# Editing a minibinder against Streptomyces prephenate dehydratase

The target is prephenate dehydratase from Streptomyces, possibly a single domain of it: MLKQDVDYLVVANAYSGISEFYMDTRLSLAGVFVMDTPNYGIAGLPGGPVSDRPVVATHPAPRPLVDELLPSRFTDREILQVTSTSTAAQAVRDGVTDLALTTVPAAEAHGLEFISRKRFIRMLWSVFTLNGEIFVVPDDTAEAGRITHAHT

The starting design is a 91-residue minibinder: SRQERIRRYFRKAERLLNQMIAILEELEENPGLSGEERERLMEEFLRKARRFMRTLRKMLREMDDEEEARRALRYLWDHAWQETGVLFMLR

Here is the predicted structure of the unmutated complex.
Amino acid sequence: MLKQDVDYLVVANAYSGISEFYMDTRLSLAGVFVMDTPNYGIAGLPGGPVSDRPVVATHPAPRPLVDELLPSRFTDREILQVTSTSTAAQAVRDGVTDLALTTVPAAEAHGLEFISRKRFIRMLWSVFTLNGEIFVVPDDTAEAGRITHAHT
Amino acid sequence: SRQERIRRYFRKAERLLNQMIAILEELEENPGLSGEERERLMEEFLRKARRFMRTLRKMLREMDDEEEARRALRYLWDHAWQETGVLFMLR
């Protein structure tokens, strides 16, 4: 358990909005590490019939996993892009799509059953500090001193 | 009561997290936003993140069951990942 007063944001380096964090002068990259994402799989309603050409809900980021994981018995598929992995699971629950690419926790929360093997992504994670005093650009001029680029 | 304070902090933390998620979604879905609007959204995001972290600390100080604390944090972590791929870590 950490006992220091420094707050951190941990962001997956593949997150499409990562540049907002790098460019914000109130944030400073303090570290990086490798960690696996939660497991993904393709899930549907328990015991439900599934078309030979299913509609699969997925967030854009893990979308390539759909074709990696979709069982070979499916001859085609249609993609419906959604805003989150949780929304993908909800789309199946609501009958909007046949299947979802989703994580184990999201599938369990929506009562879905996996029809594929599961897969995680080995990910690089960026750690940004939230302490405004550490991140603040010098008052006089931003390019003044090397000292203002604090040690991480 | 102590349990009522814990529940209140948890609900506040969850609300703040959802607001942070909504801001990230707005940034992603609107690439045409001006630099000024993007700066305003990031400022609001960071303000909410600070409130979120402070609220979590208050909640954890009231909790004396380490397992319950871990479950609450894991729930919030999984929620953030499922929605955005943005995670957070306390001090």
């Amino acid at each position: 358990m950490l006992k220091q007063d420094v707050d951190y944001l941990v962001v997956a380096n593949a997150y499409s909005g990562i540049s907002e964090f790098y460019m914000d002068t109130r944030l400073s990259l303090a570290g990086v590490f490798v960690m696996d994402t939660p497991n993904y799989g393709i899930a549907g309603l328990p015991g439900g019939p599934v078309s030979d050409r299913p509609v699969v809900a997925t967030h854009p980021a893990p979308r390539p996993l759909v074709d990696e994981l979709l069982p070979s018995r499916f001859t085609d598929r249609e993609i419906l892009q959604v805003t989150s992995t949780s929304t993908a699971a909800q789309a199946v629950r609501d009958g909007v799509t046949d299947l979802a690419l989703t994580t184990v926790p999201a599938a369990e929360a929506h009562g879905l059953e996996f029809i594929s093997r599961k897969r995680f992504i080995r990910m690089l994670w960026s750690v940004f500090t939230l302490n405004g005093e550490i991140f603040v650009v010098p008052d006089d001029t931003a390019e003044a001193g090397r000292i203002t680029h604090a040690h991480t | 009561s102590r349990q009522e304070r814990i529940r209140r902090y948890f609900r506040k933390a969850e609300r703040l997290l959802n607001q942070m998620i909504a801001i990230l979604e707005e940034l992603e879905e609107n690439p045409g936003l001006s630099g000024e609007e993007r700066e305003r959204l990031m400022e609001e995001f960071l303000r909410k993140a600070r409130r979120f972290m402070r609220t979590l600390r208050k909640m954890l100080r009231e909790m004396d069951d380490e397992e319950e604390a871990r479950r609450a944090l894991r729930y919030l972590w999984d929620h953030a990942w499922q929605e955005t791929g943005v995670l957070f870590m306390l001090r």

Every structure and outcome here comes from a structure prediction model, and nothing was measured at the bench.

Design 1. L24F/L87Y scores below the starting design. Originally, binder L24 in the first helix rests against target Y15 and F21, while L87 in the binder's strand pairs its backbone with target V10 and packs against V10 and W125. The edited binder cannot be placed with confidence. One or both larger rings may not fit, and the start remains the working design.

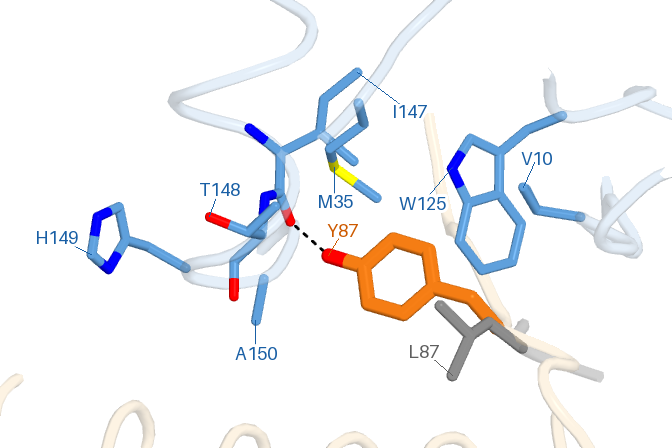
L87Y near target V10, M35 and W125, with the old side chain in gray, the new one in orange and target residues in blue. The close-ups each come from a single predicted structure, whose polar contacts are dashed; the description keeps to bonds found in a majority of the models.

Design 2. E25Q/L27M is predicted to bind more tightly than the start. Neither of these first-helix positions had a lasting contact before. Now binder Q25 just grazes target T83, and binder M27 grazes target E20. Such light contacts do not explain the gain, but both edits enter the working design.

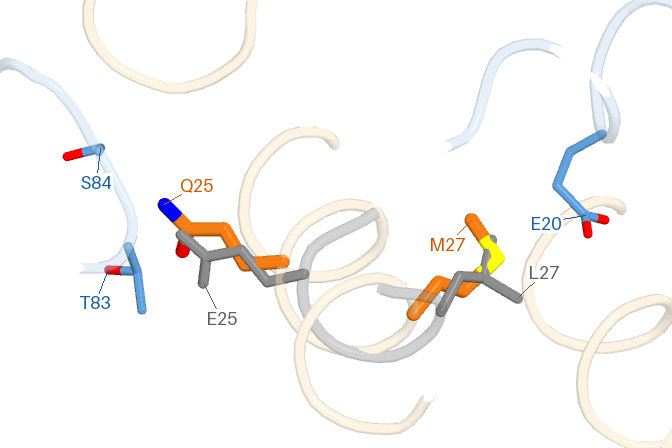
E25Q/L27M with target E20, T83 and S84.

Design 3. With E29Q/L87G, predicted affinity rises, and both edits are kept. Binder position 29 gives up a faint contact with target T83. Glycine at 87 sheds the packing against target V10 and W125 but retains the backbone hydrogen bond to V10. Elsewhere, binder W77 reaches target V10, binder A49 meets target L130, and binder R57 bonds to the backbone of target V6. Removing the leucine may let the binder settle closer, which would also fit the result with tyrosine.

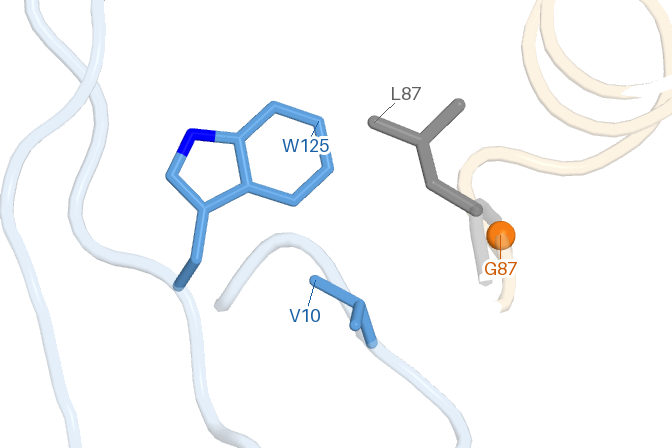
L87G beside target V10 and W125.

Design 4. L24I/M89F comes out behind the working design in the prediction. Binder I24 keeps target F21 and adds Y15. In the binder's strand, F89 still pairs with and packs against target Y8, but loses methionine's reach to V10 and V127. The hydrogen bond from binder E28 to target S16 also disappears. A flexible chain may suit position 89 better than a rigid ring, though either edit could be responsible.

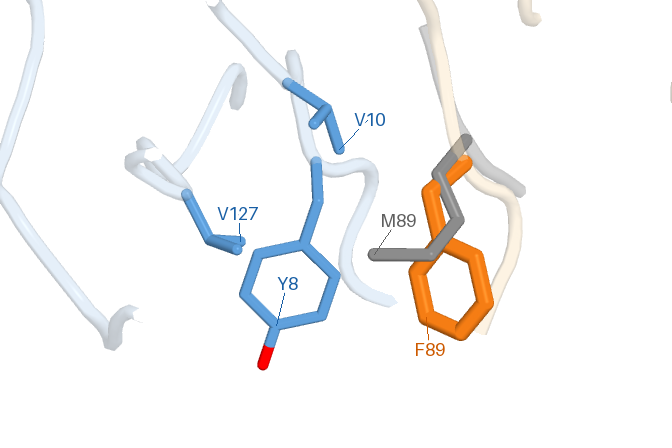
M89F with target Y8, V10 and V127.

Design 5. E43Q/M53F is expected to be a stronger binder and becomes the working design. Both edits lie in the second helix. Binder M53 packed only against target D7, whereas F53 also covers L9 and L130, even as binder A49 eases away from L130. Binder Q43 has less contact with target R26 than the glutamate did. Burying the target leucines under an aromatic ring is a plausible source of the gain, although neither edit is tested alone.

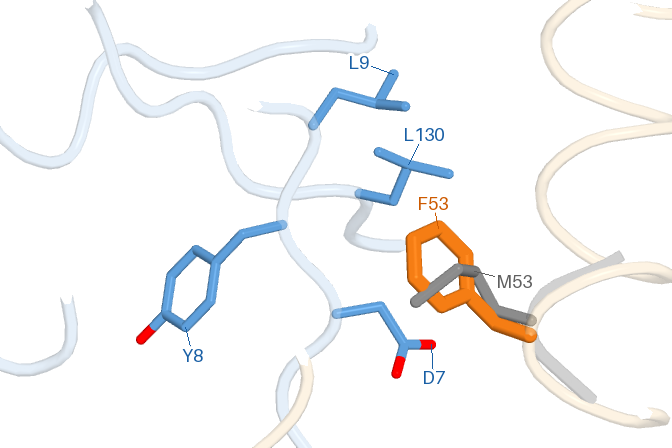
M53F among target D7, Y8, L9 and L130.

Design 6. R50Q/V86S is predicted to bind more weakly and is set aside. Binder R50 only skimmed the target, as does Q50. Binder V86, however, nestled among target V11, Y15 and F21, and serine keeps only Y15. The binder shifts, and its G85 and G87 lose their backbone bonds to target A12 and V10. A small polar side chain probably anchors the strand poorly in this hydrophobic patch.

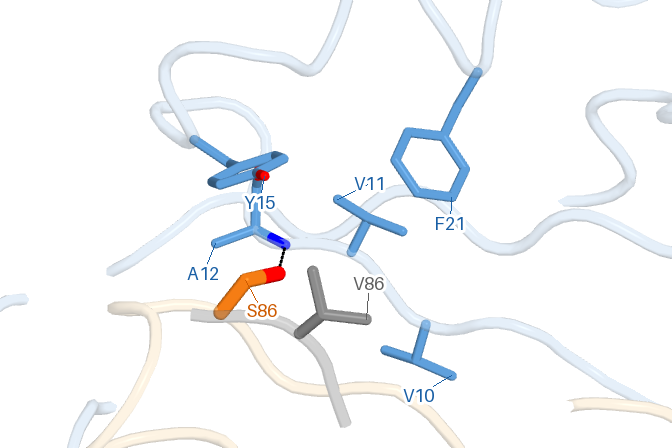
V86S with target V11, Y15 and F21.

Design 7. R50T/F88L scores below the working design. The edited residues offer little explanation: binder position 50 stays on the fringe near target L130, and L88 brushes target Y8, L9 and V10 as lightly as F88 did. The cost may be indirect. Despite some new contacts elsewhere, binder V86 leaves target F21, and binder R57 and R91 lose their hydrogen bonds to the backbone of target V6.

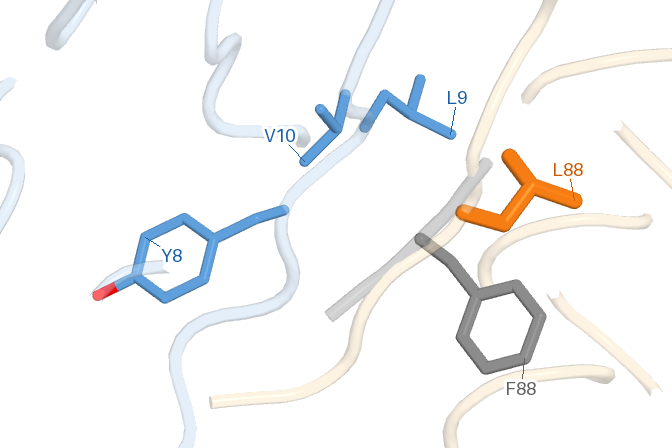
F88L alongside target Y8, L9 and V10.

Design 8. With E39T/F53L, predicted affinity falls. Threonine at binder position 39 removes a salt bridge to target R26, along with a like-charge encounter with D24. Binder L53 keeps target D7 but no longer packs against L9 or L130, much like the original methionine. This supports the idea that the ring's reach matters, although the lost salt bridge may contribute too.

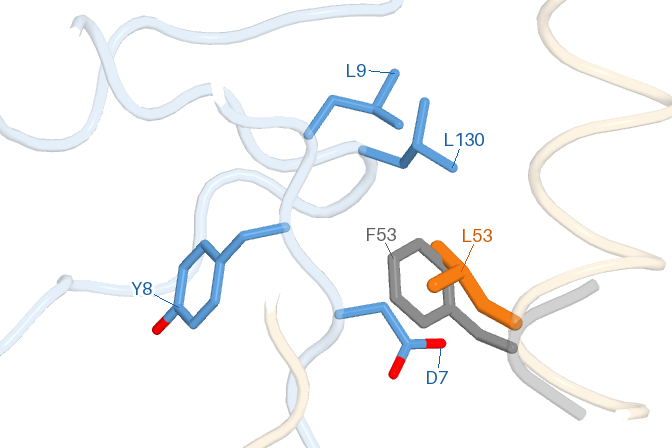
F53L with target D7, L9 and L130.

Design 9. Q25H/Q82E scores about level with the working design, which stays as it is. Binder H25 remains at the margin near target T83. In the binder's third helix, Q82 had a backbone bond to target T85 and leaned on A106, while E82 hydrogen-bonds to target T85 and T103. The new bonds may only repay the cost of drawing a charged group out of water.

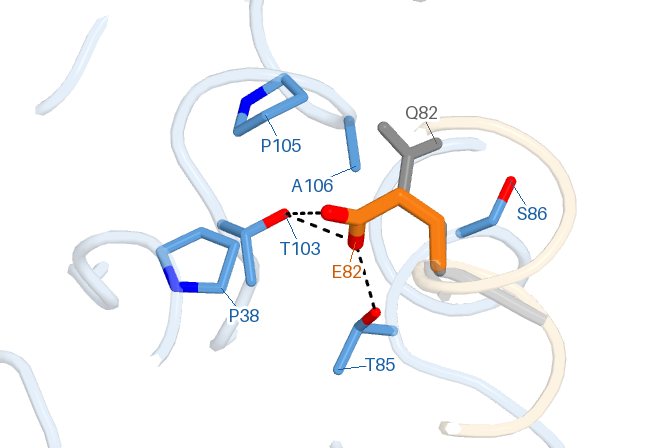
Q82E near target T85, T103 and A106.

Design 10. R38H/R57L is expected to be a much weaker binder. Both arginines project from the binder's second helix toward acidic residues. Binder R38 formed a salt bridge with target E20, which histidine replaces with a hydrogen bond and packing. Binder R57 bridged to target D5 and D7 and bonded to the V6 backbone, while leucine hardly reaches D5. Lost charge pairing is the likely cause, at either site or both.

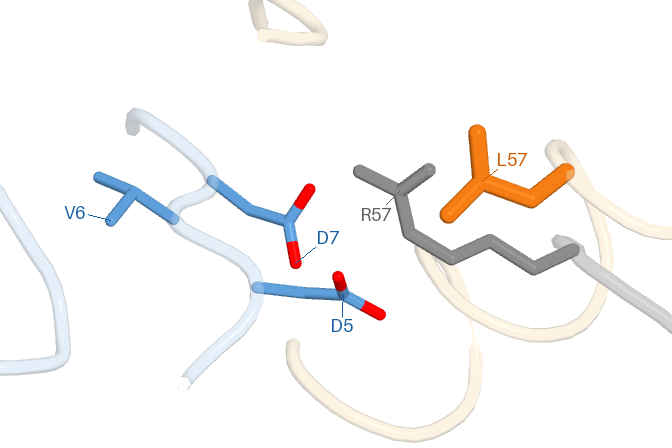
R57L with target D5, V6 and D7.

Design 11. R38F/A49V comes out far behind in the prediction. Binder F38 lies against target E20 but cannot pair with its charge. Binder V49 gains packing against target L9 and L130, yet the neighboring F53 loses L9, so the two may compete for space. The result fits a need for positive charge at 38, without separating that from crowding at 49.

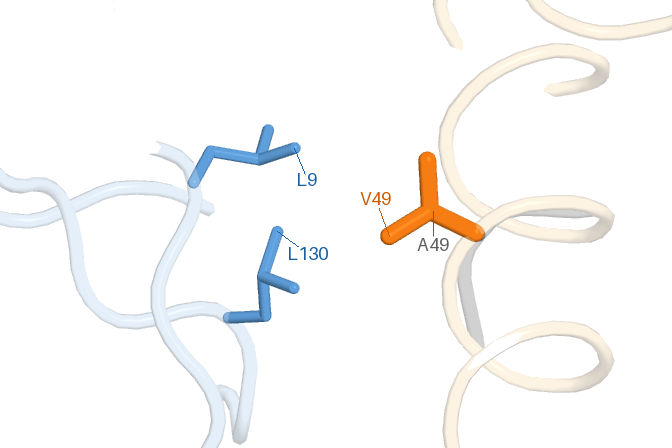
A49V next to target L9 and L130.

Design 12. With R57M/L90I, predicted affinity falls sharply. Methionine is long but uncharged, and binder M57 keeps none of arginine's links to target D5, V6 and D7. Binder position 90 is peripheral with either side chain, though the adjacent R91 loses its backbone pairing with target V6. The missing arginine seems the likelier cause.

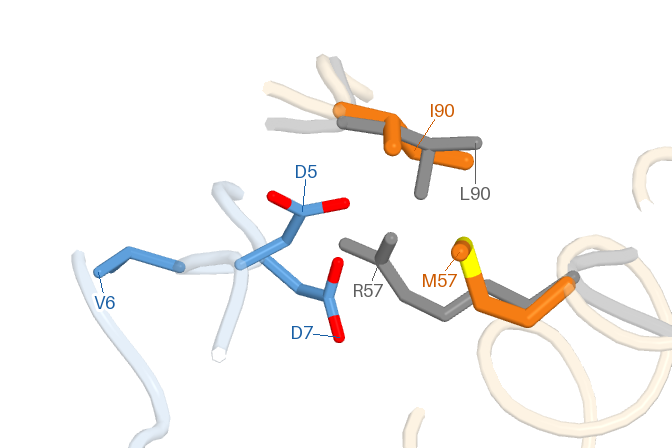
R57M/L90I near target D5, V6 and D7.

Design 13. E39V/V86A scores far below the working design. Binder V39 cannot form glutamate's salt bridge to target R26. Binder A86, like serine earlier, holds target Y15 but loses V11 and F21. Since alanine is nonpolar, this suggests that position 86 needs enough bulk as well as hydrophobicity, though each edit's share of the loss is unknown.

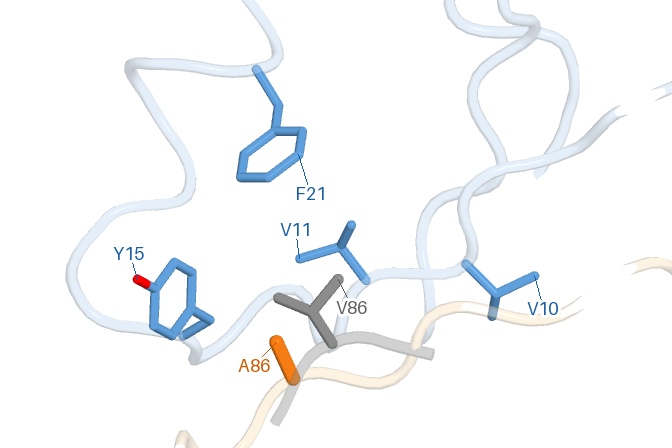
V86A among target V11, Y15 and F21.

Design 14. E39P/R57I is predicted to bind far more weakly. The binder loses its salt bridges from position 39 to target R26 and from position 57 to target D5 and D7, and isoleucine finds no stable partner. Proline may also strain the second helix, since it cannot donate a backbone hydrogen bond. Leucine, methionine and isoleucine at 57 all accompany large drops, each alongside another edit.

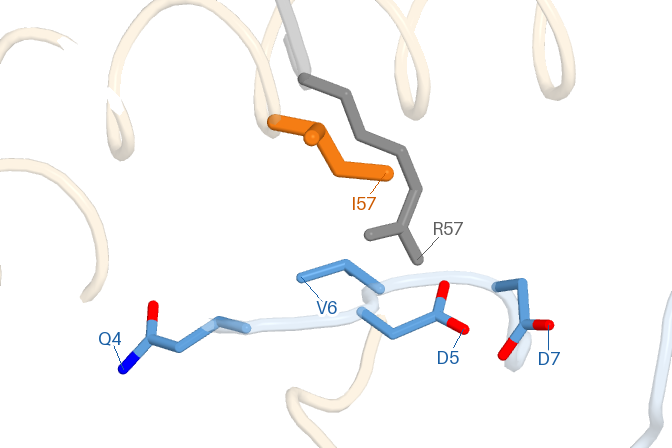
R57I with target Q4, D5, V6 and D7.

Design 15. W81T/F88V comes out ahead in the prediction, and both edits join the working design. Binder W81, in the third helix, spread across target A12, T37, P38 and W125, while threonine keeps only W125. Binder V88 makes only glancing contact with target Y8 and L9. The contacts do not account for the gain. Perhaps the tryptophan was crowded, or valine's preference for strands steadies the binder.

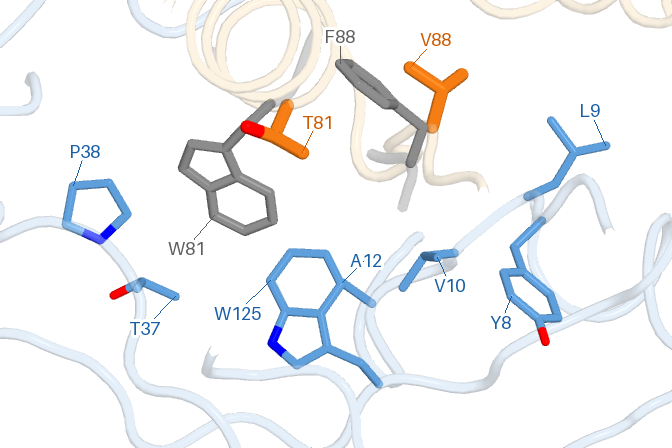
W81T/F88V with target Y8, L9, A12, T37, P38 and W125.

Design 16. W77L/G85V is expected to be a far weaker binder than the new working design. Binder W77 covered target V10, M35 and W125, and leucine holds none of them. In the loop before the binder's strand, V85 keeps the backbone bond to target A12 and adds packing against A12 and Y15, but binder V86 loses target Y15 and F21. Both the missing ring and a displaced V86 could contribute.

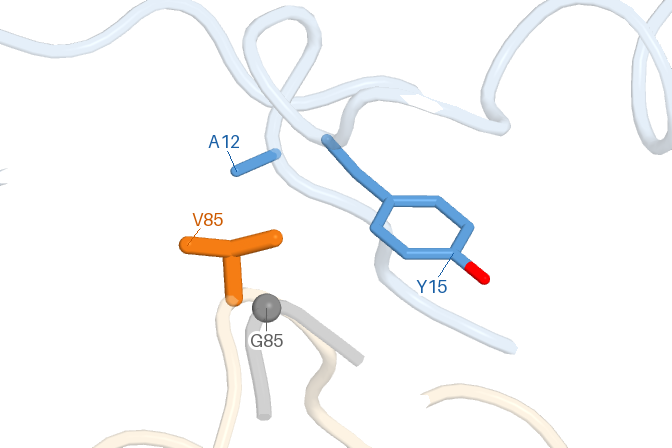
G85V beside target A12 and Y15.

Design 17. With R50W/F53E, predicted affinity falls steeply, so neither edit is kept. Binder W50 trades arginine's faint contacts for packing against target V137. Binder E53 gives up target L9 and L130 and puts a negative charge beside D7. Lost hydrophobic packing and charge repulsion probably outweigh anything the tryptophan adds.

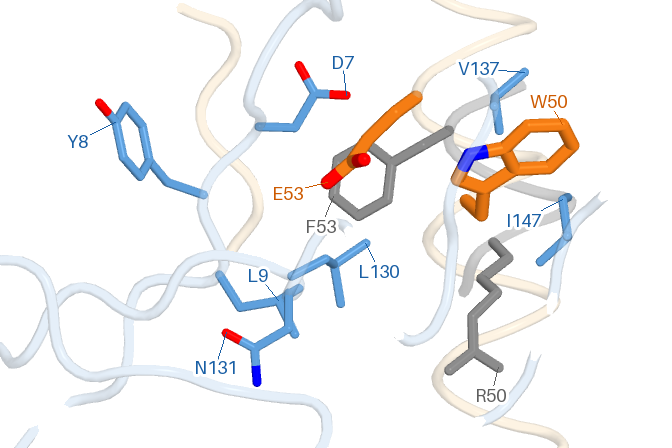
R50W/F53E near target D7, L9, L130 and V137.

The best of the series is design 15, which carries E25Q/L27M/E29Q/E43Q/M53F/W81T/L87G/F88V. It is predicted to bind far more tightly than the start, and its interface is modelled with confidence.

Its sequence is: SRQERIRRYFRKAERLLNQMIAILQEMEQNPGLSGEERERLMQEFLRKARRFFRTLRKMLREMDDEEEARRALRYLWDHATQETGVGVMLR

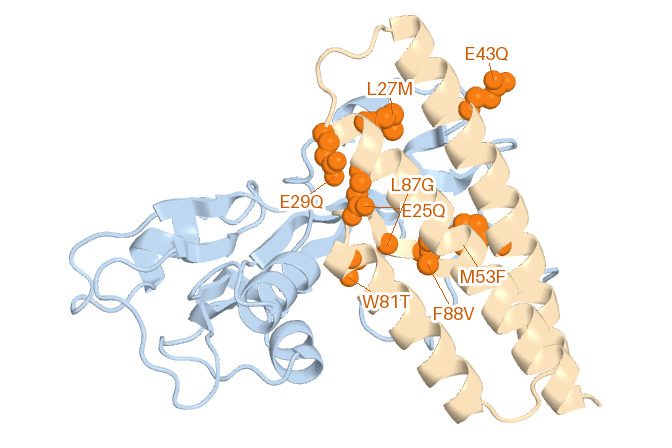
The final complex, with the target in pale blue, the binder in pale orange and side chains that differ from the start as orange spheres.

So what does this target want from a binder? Because the edits come in pairs, lessons about single positions are inferences. The predictions favor a binder strand laid along the target's own, with binder G85, G87, M89 and R91 pairing through their backbones with target A12, V10, Y8 and V6. Glycine suits 85 and 87, flexible methionine suits 89, and 86 calls for a valine-sized hydrophobic side chain against target V11, Y15 and F21.

From the helices, the predictions favor aromatic rings at binder 53, over target L9 and L130, and at binder 77, over target V10, M35 and W125. They also favor complementary charges: binder R57 with target D5 and D7, binder R38 with target E20 and, less certainly, binder E39 with target R26.

The predictions disfavor neutralizing those arginines, shrinking binder V86 or W77, and placing an acid beside target D7. Extra bulk is no sure gain either, since the best design has smaller side chains than the start at 81, 87 and 88.